# Substitutions in a minibinder against a PIN domain-containing protein

The target is a PIN domain-containing protein from Alphaproteobacteria.

Target sequence: MRVALDSNILAYLAGVSRSAEDDGKIAKVRELVSRLAESVSLIAPAQTLGELFVVLRRSGASAEEAREVLLEFAEAFGTSASEMRTALSAADLVVDHKLQFWDALIVTAAADAGCALLLSEDMQHGFVTRGLTIINPLADDTHPKLAALIEAS

Starting binder sequence: RRRFSREQREQLRELAILIQAEALFREIRKKSKNEEDAFRILAKDPRFRRLVRRFAELSIFSDNPMAYALRFLASGGSAEEAYRAYRRYRRRR

Backbone model:
């Protein structure tokens, strides 16, 4: 099974804290992802790595430090490319479901990689499209599909 | 302003090592008769041995089943000891 990670999830994994409550989220996300790694393939769509670079720079990392984080994640995660057909399919999602285009691009890339789940704090929790379930791993109630993966590990 | 401290970078490096080690373990497990045999094969895999060397350079240690296994291997312990540590800690959760 494959599980995709949104850029904000990657930022928590990297230790980026934008507010006082983020420290707890960093710890929670790191524990969850290390647990999932026992049973699932973790995918970072290429766009989410690019978004992570920007987040790291805005959080005060040098370009060299940000590059090092991307290199670490590129070794740790599988990836999915975005092609011209990825952008066209994302546009269809925007028309059909009123997603923001950049979110639709991540969703499309994750679905094309064969992911069953996309972990995201900012997208609609529980939304299902193209065989992909979008889950907020920081939601108060753990989604049943995520809970099942934690139990299987 | 939040910058990468040495501690944050070491925590990230450890996490990346743990994720890679688990991915290799799952790959080998698919072709192995049982988990213990898969771990024995993993312990000899050159890709995994690189991860053990990288893990040995860290000054941190997380409370994680694979981290315990890597700790044993980095200290010169046997694959069998490392697997027992991995299994014991995973069950304790």
């Amino acid at each position: 099974m494959r599980v995709a990670l949104d850029s904000n999830i990657l930022a928590y994994l990297a230790g980026v804290s934008r507010s006082a409550e983020d420290d707890g989220k960093i710890a929670k996300v790191r524990e969850l992802v290390s647990r999932l790694a026992e049973s699932v393939s973790l995918i970072a769509p290429a766009q989410t790595l690019g978004e992570l670079f920007v987040v790291l720079r805005r959080s005060g990392a040098s370009a060299e430090e940000a590059r090092e984080v991307l290199l670490e994640f590129a070794e740790a995660f599988g990836t999915s490319a975005s092609e011209m057909r990825t952008a066209l399919s994302a546009a269809d999602l925007v028309v059909d479901h009123k997603l923001q285009f950049w979110d639709a691009l991540i969703v499309t890339a994750a679905a094309d990689a064969g992911c069953a789940l996309l972990l995201s704090e900012d997208m609609q929790h529980g939304f299902v499209t193209r065989g992909l379930t979008i889950i907020n791993p920081l939601a108060d109630d753990t989604h049943p599909k995520l809970a099942a993966l934690i139990e299987a590990s | 302003r939040r910058r990468f401290s040495r501690e944050q970078r070491e925590q990230l490096r450890e996490l990346a090592i743990l994720i890679q080690a688990e991915a290799l373990f799952r790959e080998i497990r698919k072709k192995s008769k049982n988990e213990e045999d898969a771990f024995r094969i993993l312990a000899k895999d050159p890709r995994f041995r690189r991860l053990v060397r990288r893990f040995a350079e860290l000054s941190i240690f997380s409370d994680n089943p694979m981290a315990y296994a890597l700790r044993f291997l980095a200290s010169g312990g046997s694959a069998e000891e490392a697997y027992r540590a991995y299994r014991r800690y995973r069950r304790r959760r």

All structures and binding effects described here come from computation rather than measurement.

## Trial 1: p.Gln20Asn and p.Glu22Arg

Once p.Gln20Asn and p.Glu22Arg enter the binder's first helix, predicted binding is far weaker than for the baseline, the best design so far. Gln20 originally rests against target Glu75 and Ala76, and Glu22 against target Ala37 and Glu38. Arginine might be expected to relieve repulsion from Glu38, but the variant cannot be placed reliably on the target, leaving the failure unexplained. The starting design remains the baseline.

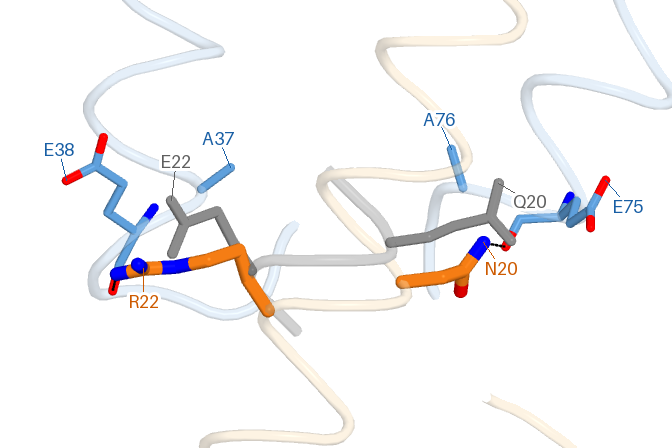
Binder p.Gln20Asn and p.Glu22Arg with target Ala37, Glu38, Glu75 and Ala76; in the close-ups, old side chains are gray, new ones orange and target residues blue. Here and below, any dashes link polar atoms that lie close in one sampled model; only those that persist from model to model count as bonds in the text.

## Trial 2: p.Arg26Lys, p.Arg50Ile, p.Pro65Val and p.Tyr86Phe

The variant carrying p.Arg26Lys, p.Arg50Ile, p.Pro65Val and p.Tyr86Phe is a worse predicted binder than the baseline. Lys26 preserves arginine's hydrogen bonds to the target backbone at Ala37 and Val40, but loses its packing against target Glu38 and Ser39. In helix 3, uncharged Ile50 cannot maintain the salt bridge to target Glu75. Positions 65 and 86 give up only glancing contact with target Glu38. Several losses may contribute, and the set is discarded.

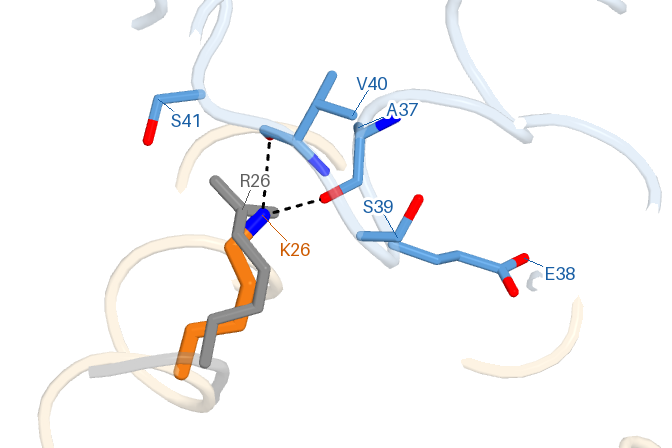
Binder p.Arg26Lys beside target Ala37, Glu38, Ser39 and Val40.

## Trial 3: p.Gln8Ala and p.Arg26Lys

If p.Gln8Ala and p.Arg26Lys are made, binding is likely to be poorer. This time Lys26 reproduces both the hydrogen bonds and the packing of arginine. Ala8, in helix 1, loses glutamine's packing on target Gly15 and its hydrogen bond to target Arg30. That suggests a cost at position 8, although lysine is not cleared. A new salt bridge between binder Arg2 and target Asp23 does not rescue the pair, which is dropped.

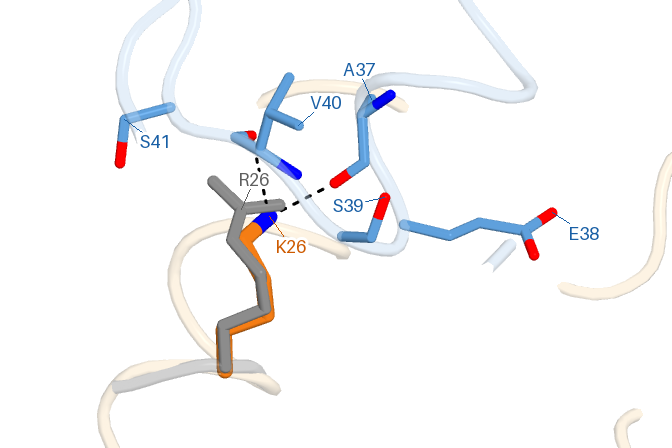
Binder p.Arg26Lys with target residues Ala37 through Ser41.

## Trial 4: p.Arg13His and p.Leu15Trp

For p.Arg13His with p.Leu15Trp, the computed effect on binding is negative. Both helix 1 positions nevertheless gain contacts. His13 hydrogen-bonds to target Glu68 and Glu72, where arginine only grazed Glu72. Leu15 lies against target Leu13 and Ser34, whereas tryptophan reaches target Leu13, Arg30, Phe73 and Phe77. The bulky ring may unsettle its surroundings, since binder Phe4 leaves target Val69 and binder Gln8 releases target Arg30. The baseline stands.

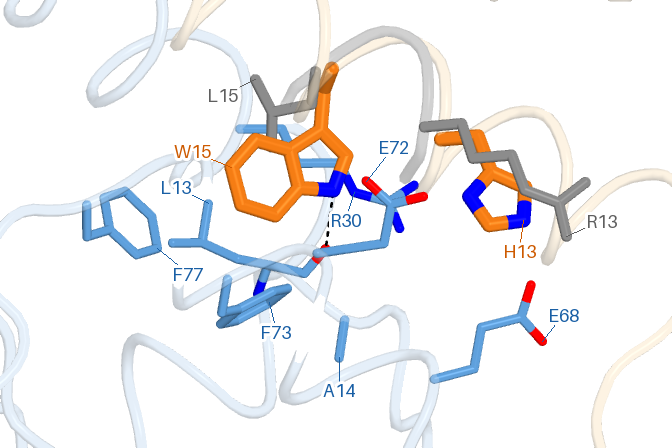
Binder p.Arg13His and p.Leu15Trp among target Leu13, Arg30, Glu68, Glu72, Phe73 and Phe77.

## Trial 5: p.Arg2Met, p.Leu15Tyr, p.Glu22Phe and p.Tyr86His

With p.Arg2Met, p.Leu15Tyr, p.Glu22Phe and p.Tyr86His in place, the binder is predicted to hold the target far more loosely. Met2 gains packing and a backbone hydrogen bond with target Ser59. Tyr15 exchanges target Ser34 for Arg30, Phe22 keeps glutamate's neighbors, and His86 loses a marginal contact. These changes do not explain so large a decline, though an aromatic at position 15 again accompanies a loss. None is retained.

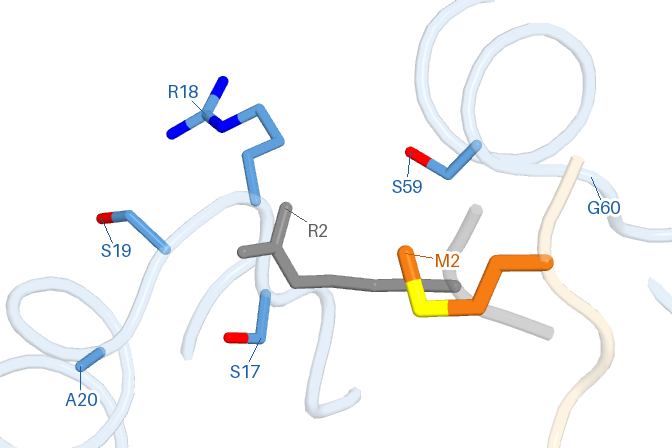
Binder p.Arg2Met near target Ser17, Arg18, Ser59 and Gly60.

## Trial 6: p.Ile19Val, p.Glu22Leu, p.Arg54Asp and p.Arg93Tyr

Modelling makes the p.Ile19Val, p.Glu22Leu, p.Arg54Asp and p.Arg93Tyr variant a weaker binder than the baseline. The shorter Val19 still meets target Leu42, Ala76 and Phe77, but misses Ala37. Leu22 packs as glutamate did. In helix 3, Asp54 abolishes salt bridges to target Glu72 and Glu75, while terminal Tyr93 forfeits one to target Glu38. Removing positive charge opposite these acidic residues plausibly outweighs the repulsions relieved at positions 22 and 93. The set is rejected.

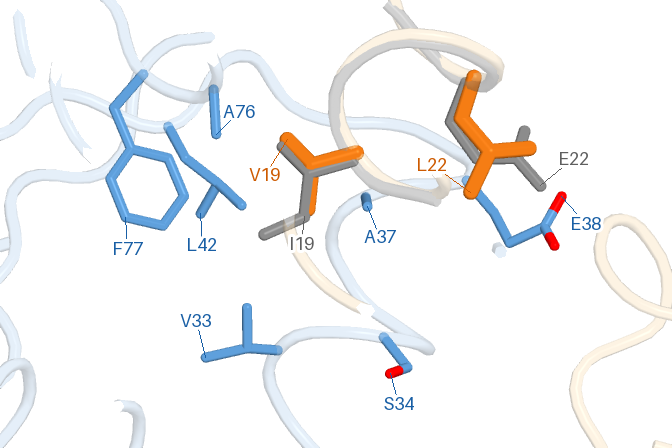
Binder p.Ile19Val and p.Glu22Leu with target Ala37, Glu38, Leu42, Ala76 and Phe77.

## Trial 7: p.Leu12Ala and p.Arg53Glu

If p.Leu12Ala and p.Arg53Glu are made, binding is expected to improve. In helix 1, Leu12 contacts target Ala14, Val69 and Phe73, while alanine keeps only Ala14. Binder Ala16, one turn along, now settles against target Glu72, so the smaller side chain may let the helix seat more comfortably. Position 53, in helix 3, has no lasting target contact either way, but an indirect effect remains possible. Both substitutions enter the baseline.

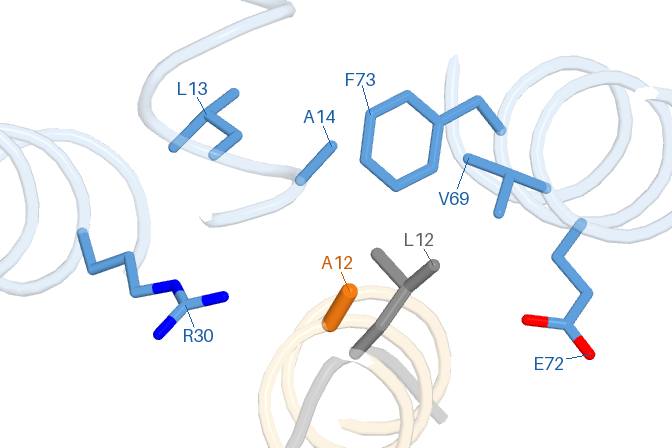
Binder p.Leu12Ala facing target Ala14, Val69, Glu72 and Phe73.

## Trial 8: p.Phe4Gln and p.Asn64Leu

The calculated outcome of p.Phe4Gln with p.Asn64Leu is unfavorable for binding. Near the start of helix 1, phenylalanine covers target Leu56 and Ala61, whereas polar Gln4 merely brushes target Ser17. In a binder loop, Leu64 trades asparagine's hydrogen bond to target Ser34 for packing against target Glu31 and Ser34. Binder Gln8 and Gln11 also lose hydrogen bonds to target Arg30. Lost hydrophobic contact may matter in this pose, and the pair is set aside.

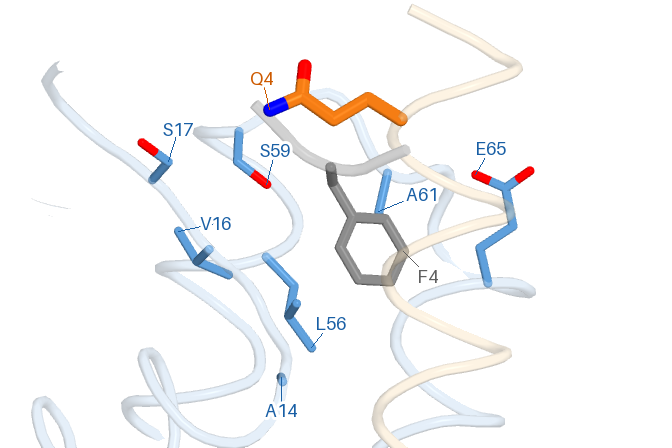
Binder p.Phe4Gln near target Ser17, Leu56 and Ala61.

## Trial 9: p.Leu15Ser and p.Arg54Ser

Once p.Leu15Ser and p.Arg54Ser are introduced, the modelled binding loosens. Ser15 hydrogen-bonds to target Arg30 and the backbone of target Leu13, but loses leucine's contact with target Ser34. Arg54 only skims target Glu72 in this baseline, so serine removes little visible contact there. A small polar residue probably fills the largely nonpolar site at position 15 poorly, despite its hydrogen bonds. Neither substitution is kept.

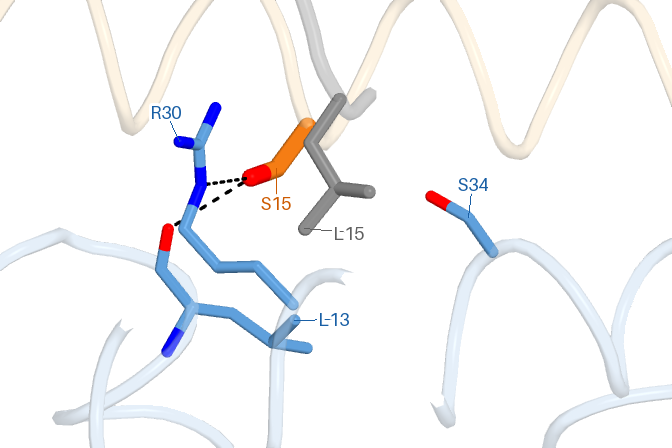
Binder p.Leu15Ser with target Leu13, Arg30 and Ser34.

## Trial 10: p.Arg3His, p.Phe4Ser, p.Ala12Leu and p.Arg13Gln

Against this target, the p.Arg3His, p.Phe4Ser, p.Ala12Leu and p.Arg13Gln variant is predicted to bind worse than the baseline. His3 loses hydrogen bonds to the target backbone at Ser17 and Arg18, and Ser4 abandons target Leu56 and Ala61. Neutral Gln13 gives up the salt bridge that arginine now makes with target Glu72. Restored Leu12 regains target Val69 and Phe73, but the accompanying losses prevent a fair comparison with alanine. The baseline is unchanged.

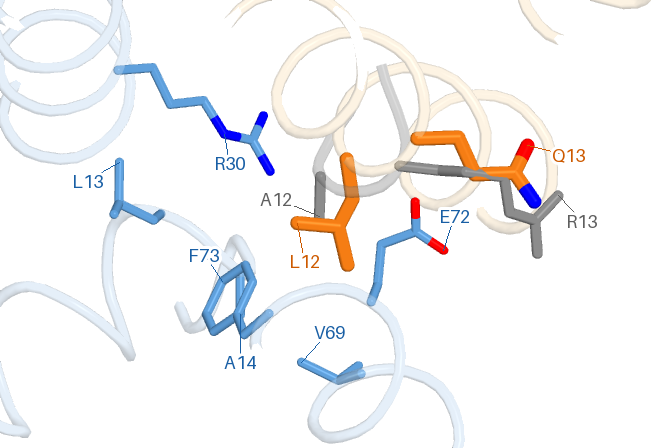
Binder p.Ala12Leu and p.Arg13Gln with target Ala14, Val69, Glu72 and Phe73.

## Trial 11: p.Ile19Val and p.Asn64Leu

If p.Ile19Val and p.Asn64Leu are made, binding is likely to be comparable. Valine, also branched and hydrophobic, retains all of isoleucine's partners: target Ala37, Leu42, Ala76 and Phe77. Leu64 again replaces a hydrogen bond with packing on target Glu31 and Ser34. Both appear tolerated, which points toward position 4 as the liability in trial 8. With no clear gain, neither is carried forward.

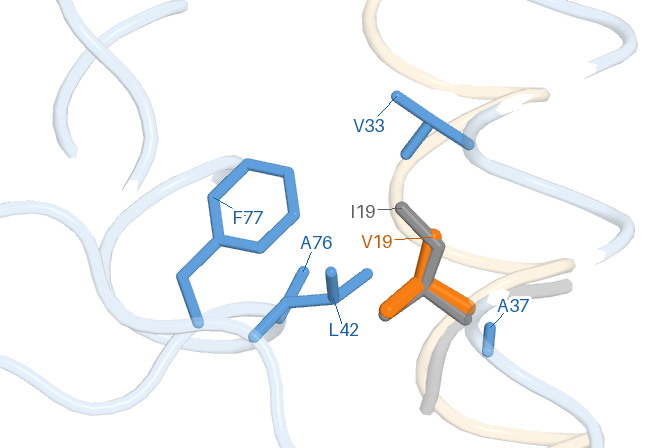
Binder p.Ile19Val against target Ala37, Leu42, Ala76 and Phe77.

## Trial 12: p.Arg1Gly, p.Phe4Gln, p.Leu15Met and p.Arg29Lys

The computed result for p.Arg1Gly, p.Phe4Gln, p.Leu15Met and p.Arg29Lys is positive for binding. Flexible, nonpolar Met15 keeps target Leu13 and exchanges target Ser34 for Arg30. Gly1 and Gln4 lightly touch target Ser59, and Lys29 grazes target Glu38.

The binder also shifts. Its Ser5 hydrogen-bonds to target Glu65, and its Gln8 leaves target Gly15 and Arg30 for Val16 and Ser59. This arrangement may make the lost phenylalanine packing dispensable. No single substitution can be credited, and all four join the baseline.

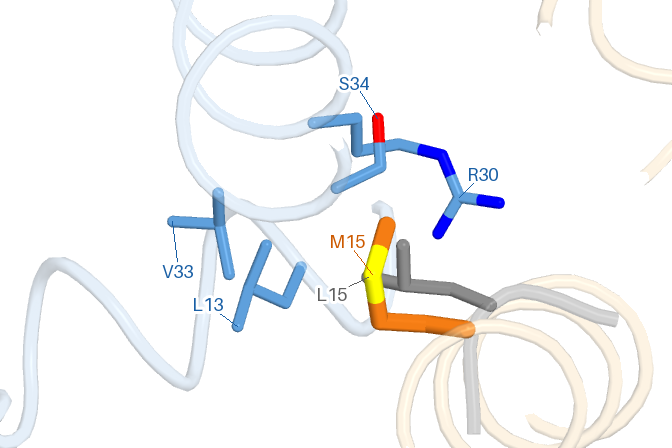
Binder p.Leu15Met beside target Leu13, Arg30, Val33 and Ser34.

## Trial 13: p.Ile17Leu and p.Ile19Val

With p.Ile17Leu and p.Ile19Val introduced, the binder is predicted to bind about as before. Neither residue at position 17 engages the target consistently. Val19 preserves the contacts with target Leu42, Ala76 and Phe77, again suggesting that this hydrophobic patch accepts either branched side chain. The baseline keeps both isoleucines.

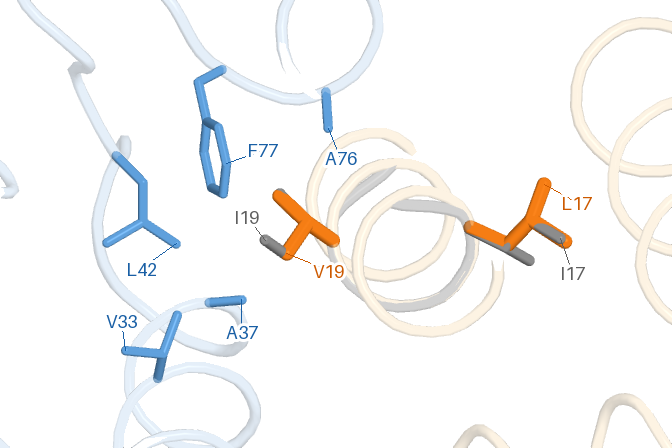
Binder p.Ile17Leu and p.Ile19Val with target Leu42, Ala76 and Phe77.

## Trial 14: p.Arg13Pro, p.Glu14Gln, p.Lys29Phe and p.Arg93Phe

The p.Arg13Pro, p.Glu14Gln, p.Lys29Phe and p.Arg93Phe variant is a far worse predicted binder than the baseline. It has no dependable pose, so only the old contacts are informative. Arg13 forms salt bridges with target Glu68 and Glu72, Glu14 with target Arg30, and Arg93 with target Glu38, which Lys29 also grazes. The substitutions remove all these charges, and proline, lacking a backbone amide hydrogen, probably disrupts helix 1. All are discarded.

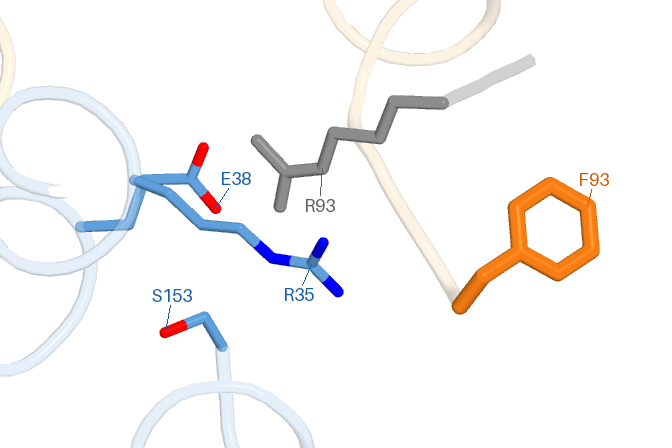
Binder p.Arg93Phe near target Arg35, Glu38 and Ser153, with the variant overlaid on the earlier design's pose.

## Trial 15: p.Arg9Met and p.Pro65Arg

If p.Arg9Met and p.Pro65Arg are made, binding is expected to weaken. In helix 1, methionine retains arginine's packing on target Glu65 and Glu68 and adds target Val69, but cannot form the salt bridges. Binder Gln11 also loses a hydrogen bond to target Arg30. New salt bridges from Arg65, in helix 4, and binder Arg91 to target Glu38 apparently fail to compensate. The pair is not retained.

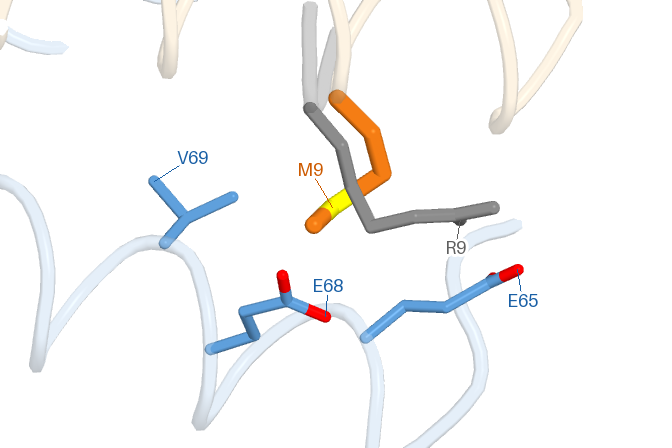
Binder p.Arg9Met opposite target Glu65, Glu68 and Val69.

## Trial 16: p.Arg9Tyr and p.Glu14Gly

For p.Arg9Tyr with p.Glu14Gly, the calculated effect on binding is strongly negative. Tyr9 packs on target Ala61 and Glu65 and hydrogen-bonds to the Ala61 backbone, but arginine's salt bridges vanish. Gly14 removes the bridge to target Arg30 and may destabilize the helix. Binder Ser5 and Gln8 lose hydrogen bonds too. Together with trial 15, this suggests that position 9 needs its charge. The baseline holds.

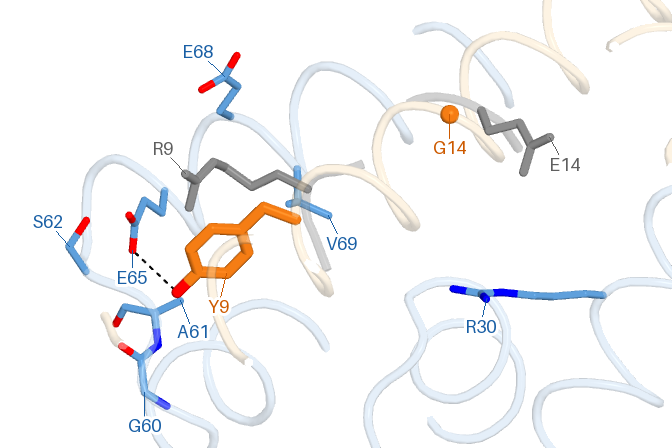
Binder p.Arg9Tyr and p.Glu14Gly with target Arg30, Ala61, Glu65 and Glu68.

## Trial 17: p.Gln11Met and p.Asn64Leu

Once p.Gln11Met and p.Asn64Leu are introduced, the binder is predicted to grip the target more tightly. Met11 gives up glutamine's side-chain hydrogen bond to target Arg30 and its contact with target Ala14. It keeps the backbone hydrogen bond to Arg30 and packs against target Gly15 and Arg30, whose aliphatic stem may suit methionine. Binder Ser62 now hydrogen-bonds to that arginine, and Leu64 lies against target Glu31 and Ser34.

Because Leu64 brought no evident gain earlier, Met11 is the likelier contributor, although it is never tested alone. Both are carried forward.

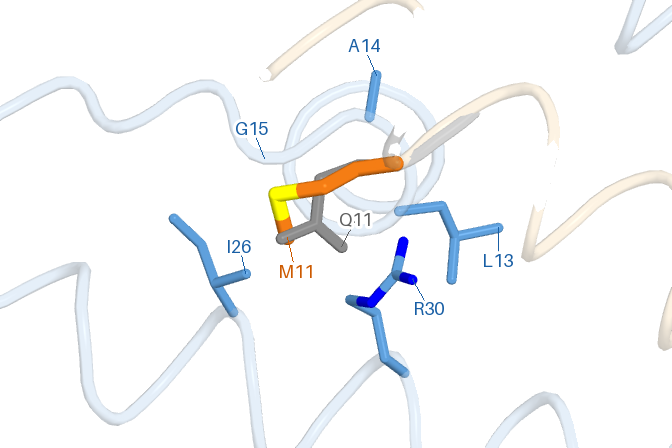
Binder p.Gln11Met beside target Ala14, Gly15 and Arg30.

## The final design

The best design combines the substitutions of trials 7, 12 and 17. Its interface is modelled with confidence, and its predicted binding is far better than that of the starting design.

Final binder sequence: GRRQSREQREMAREMAILIQAEALFREIKKKSKNEEDAFRILAKDPRFRRLVERFAELSIFSDLPMAYALRFLASGGSAEEAYRAYRRYRRRR

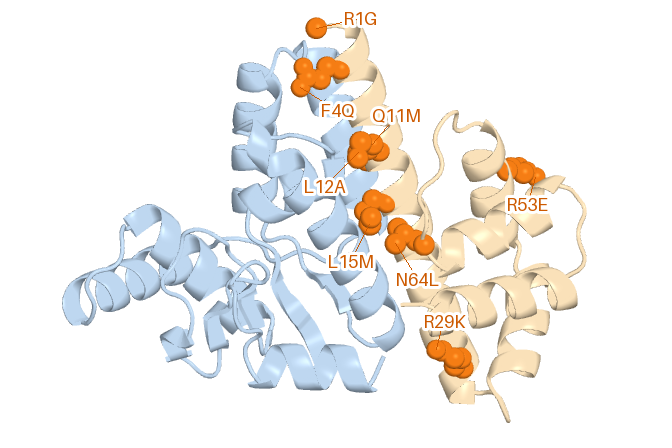
The final complex, with the target pale blue, the binder pale orange and side chains that differ from the start as orange spheres.

## What the target wants from a binder

The predictions favor an interface carried by helix 1, with modest nonpolar side chains along its center. Binder Ala12 fits against target Ala14, Val69 and Phe73, Met11 and Met15 pack around target Arg30, and isoleucine or valine at position 19 covers target Leu42, Ala76 and Phe77. Loop residue Leu64 adds neighboring contact.

They also favor complementary charges around this center: binder Arg9 and Arg13 opposite target Glu65, Glu68 and Glu72, supported by binder Arg54, and binder Glu14 opposite target Arg30. Farther along, binder Arg26 hydrogen-bonds to the target backbone, and binder Arg93 pairs with target Glu38. Binder Gln20 and Glu22 are best left alone, since no variant altering them improves predicted binding.

The modelled results argue against aromatics or serine at position 15, proline or glycine in the middle of helix 1, and removal of the paired charges. These preferences are inferred from combined substitutions, and added contacts alone do not ensure better predicted binding.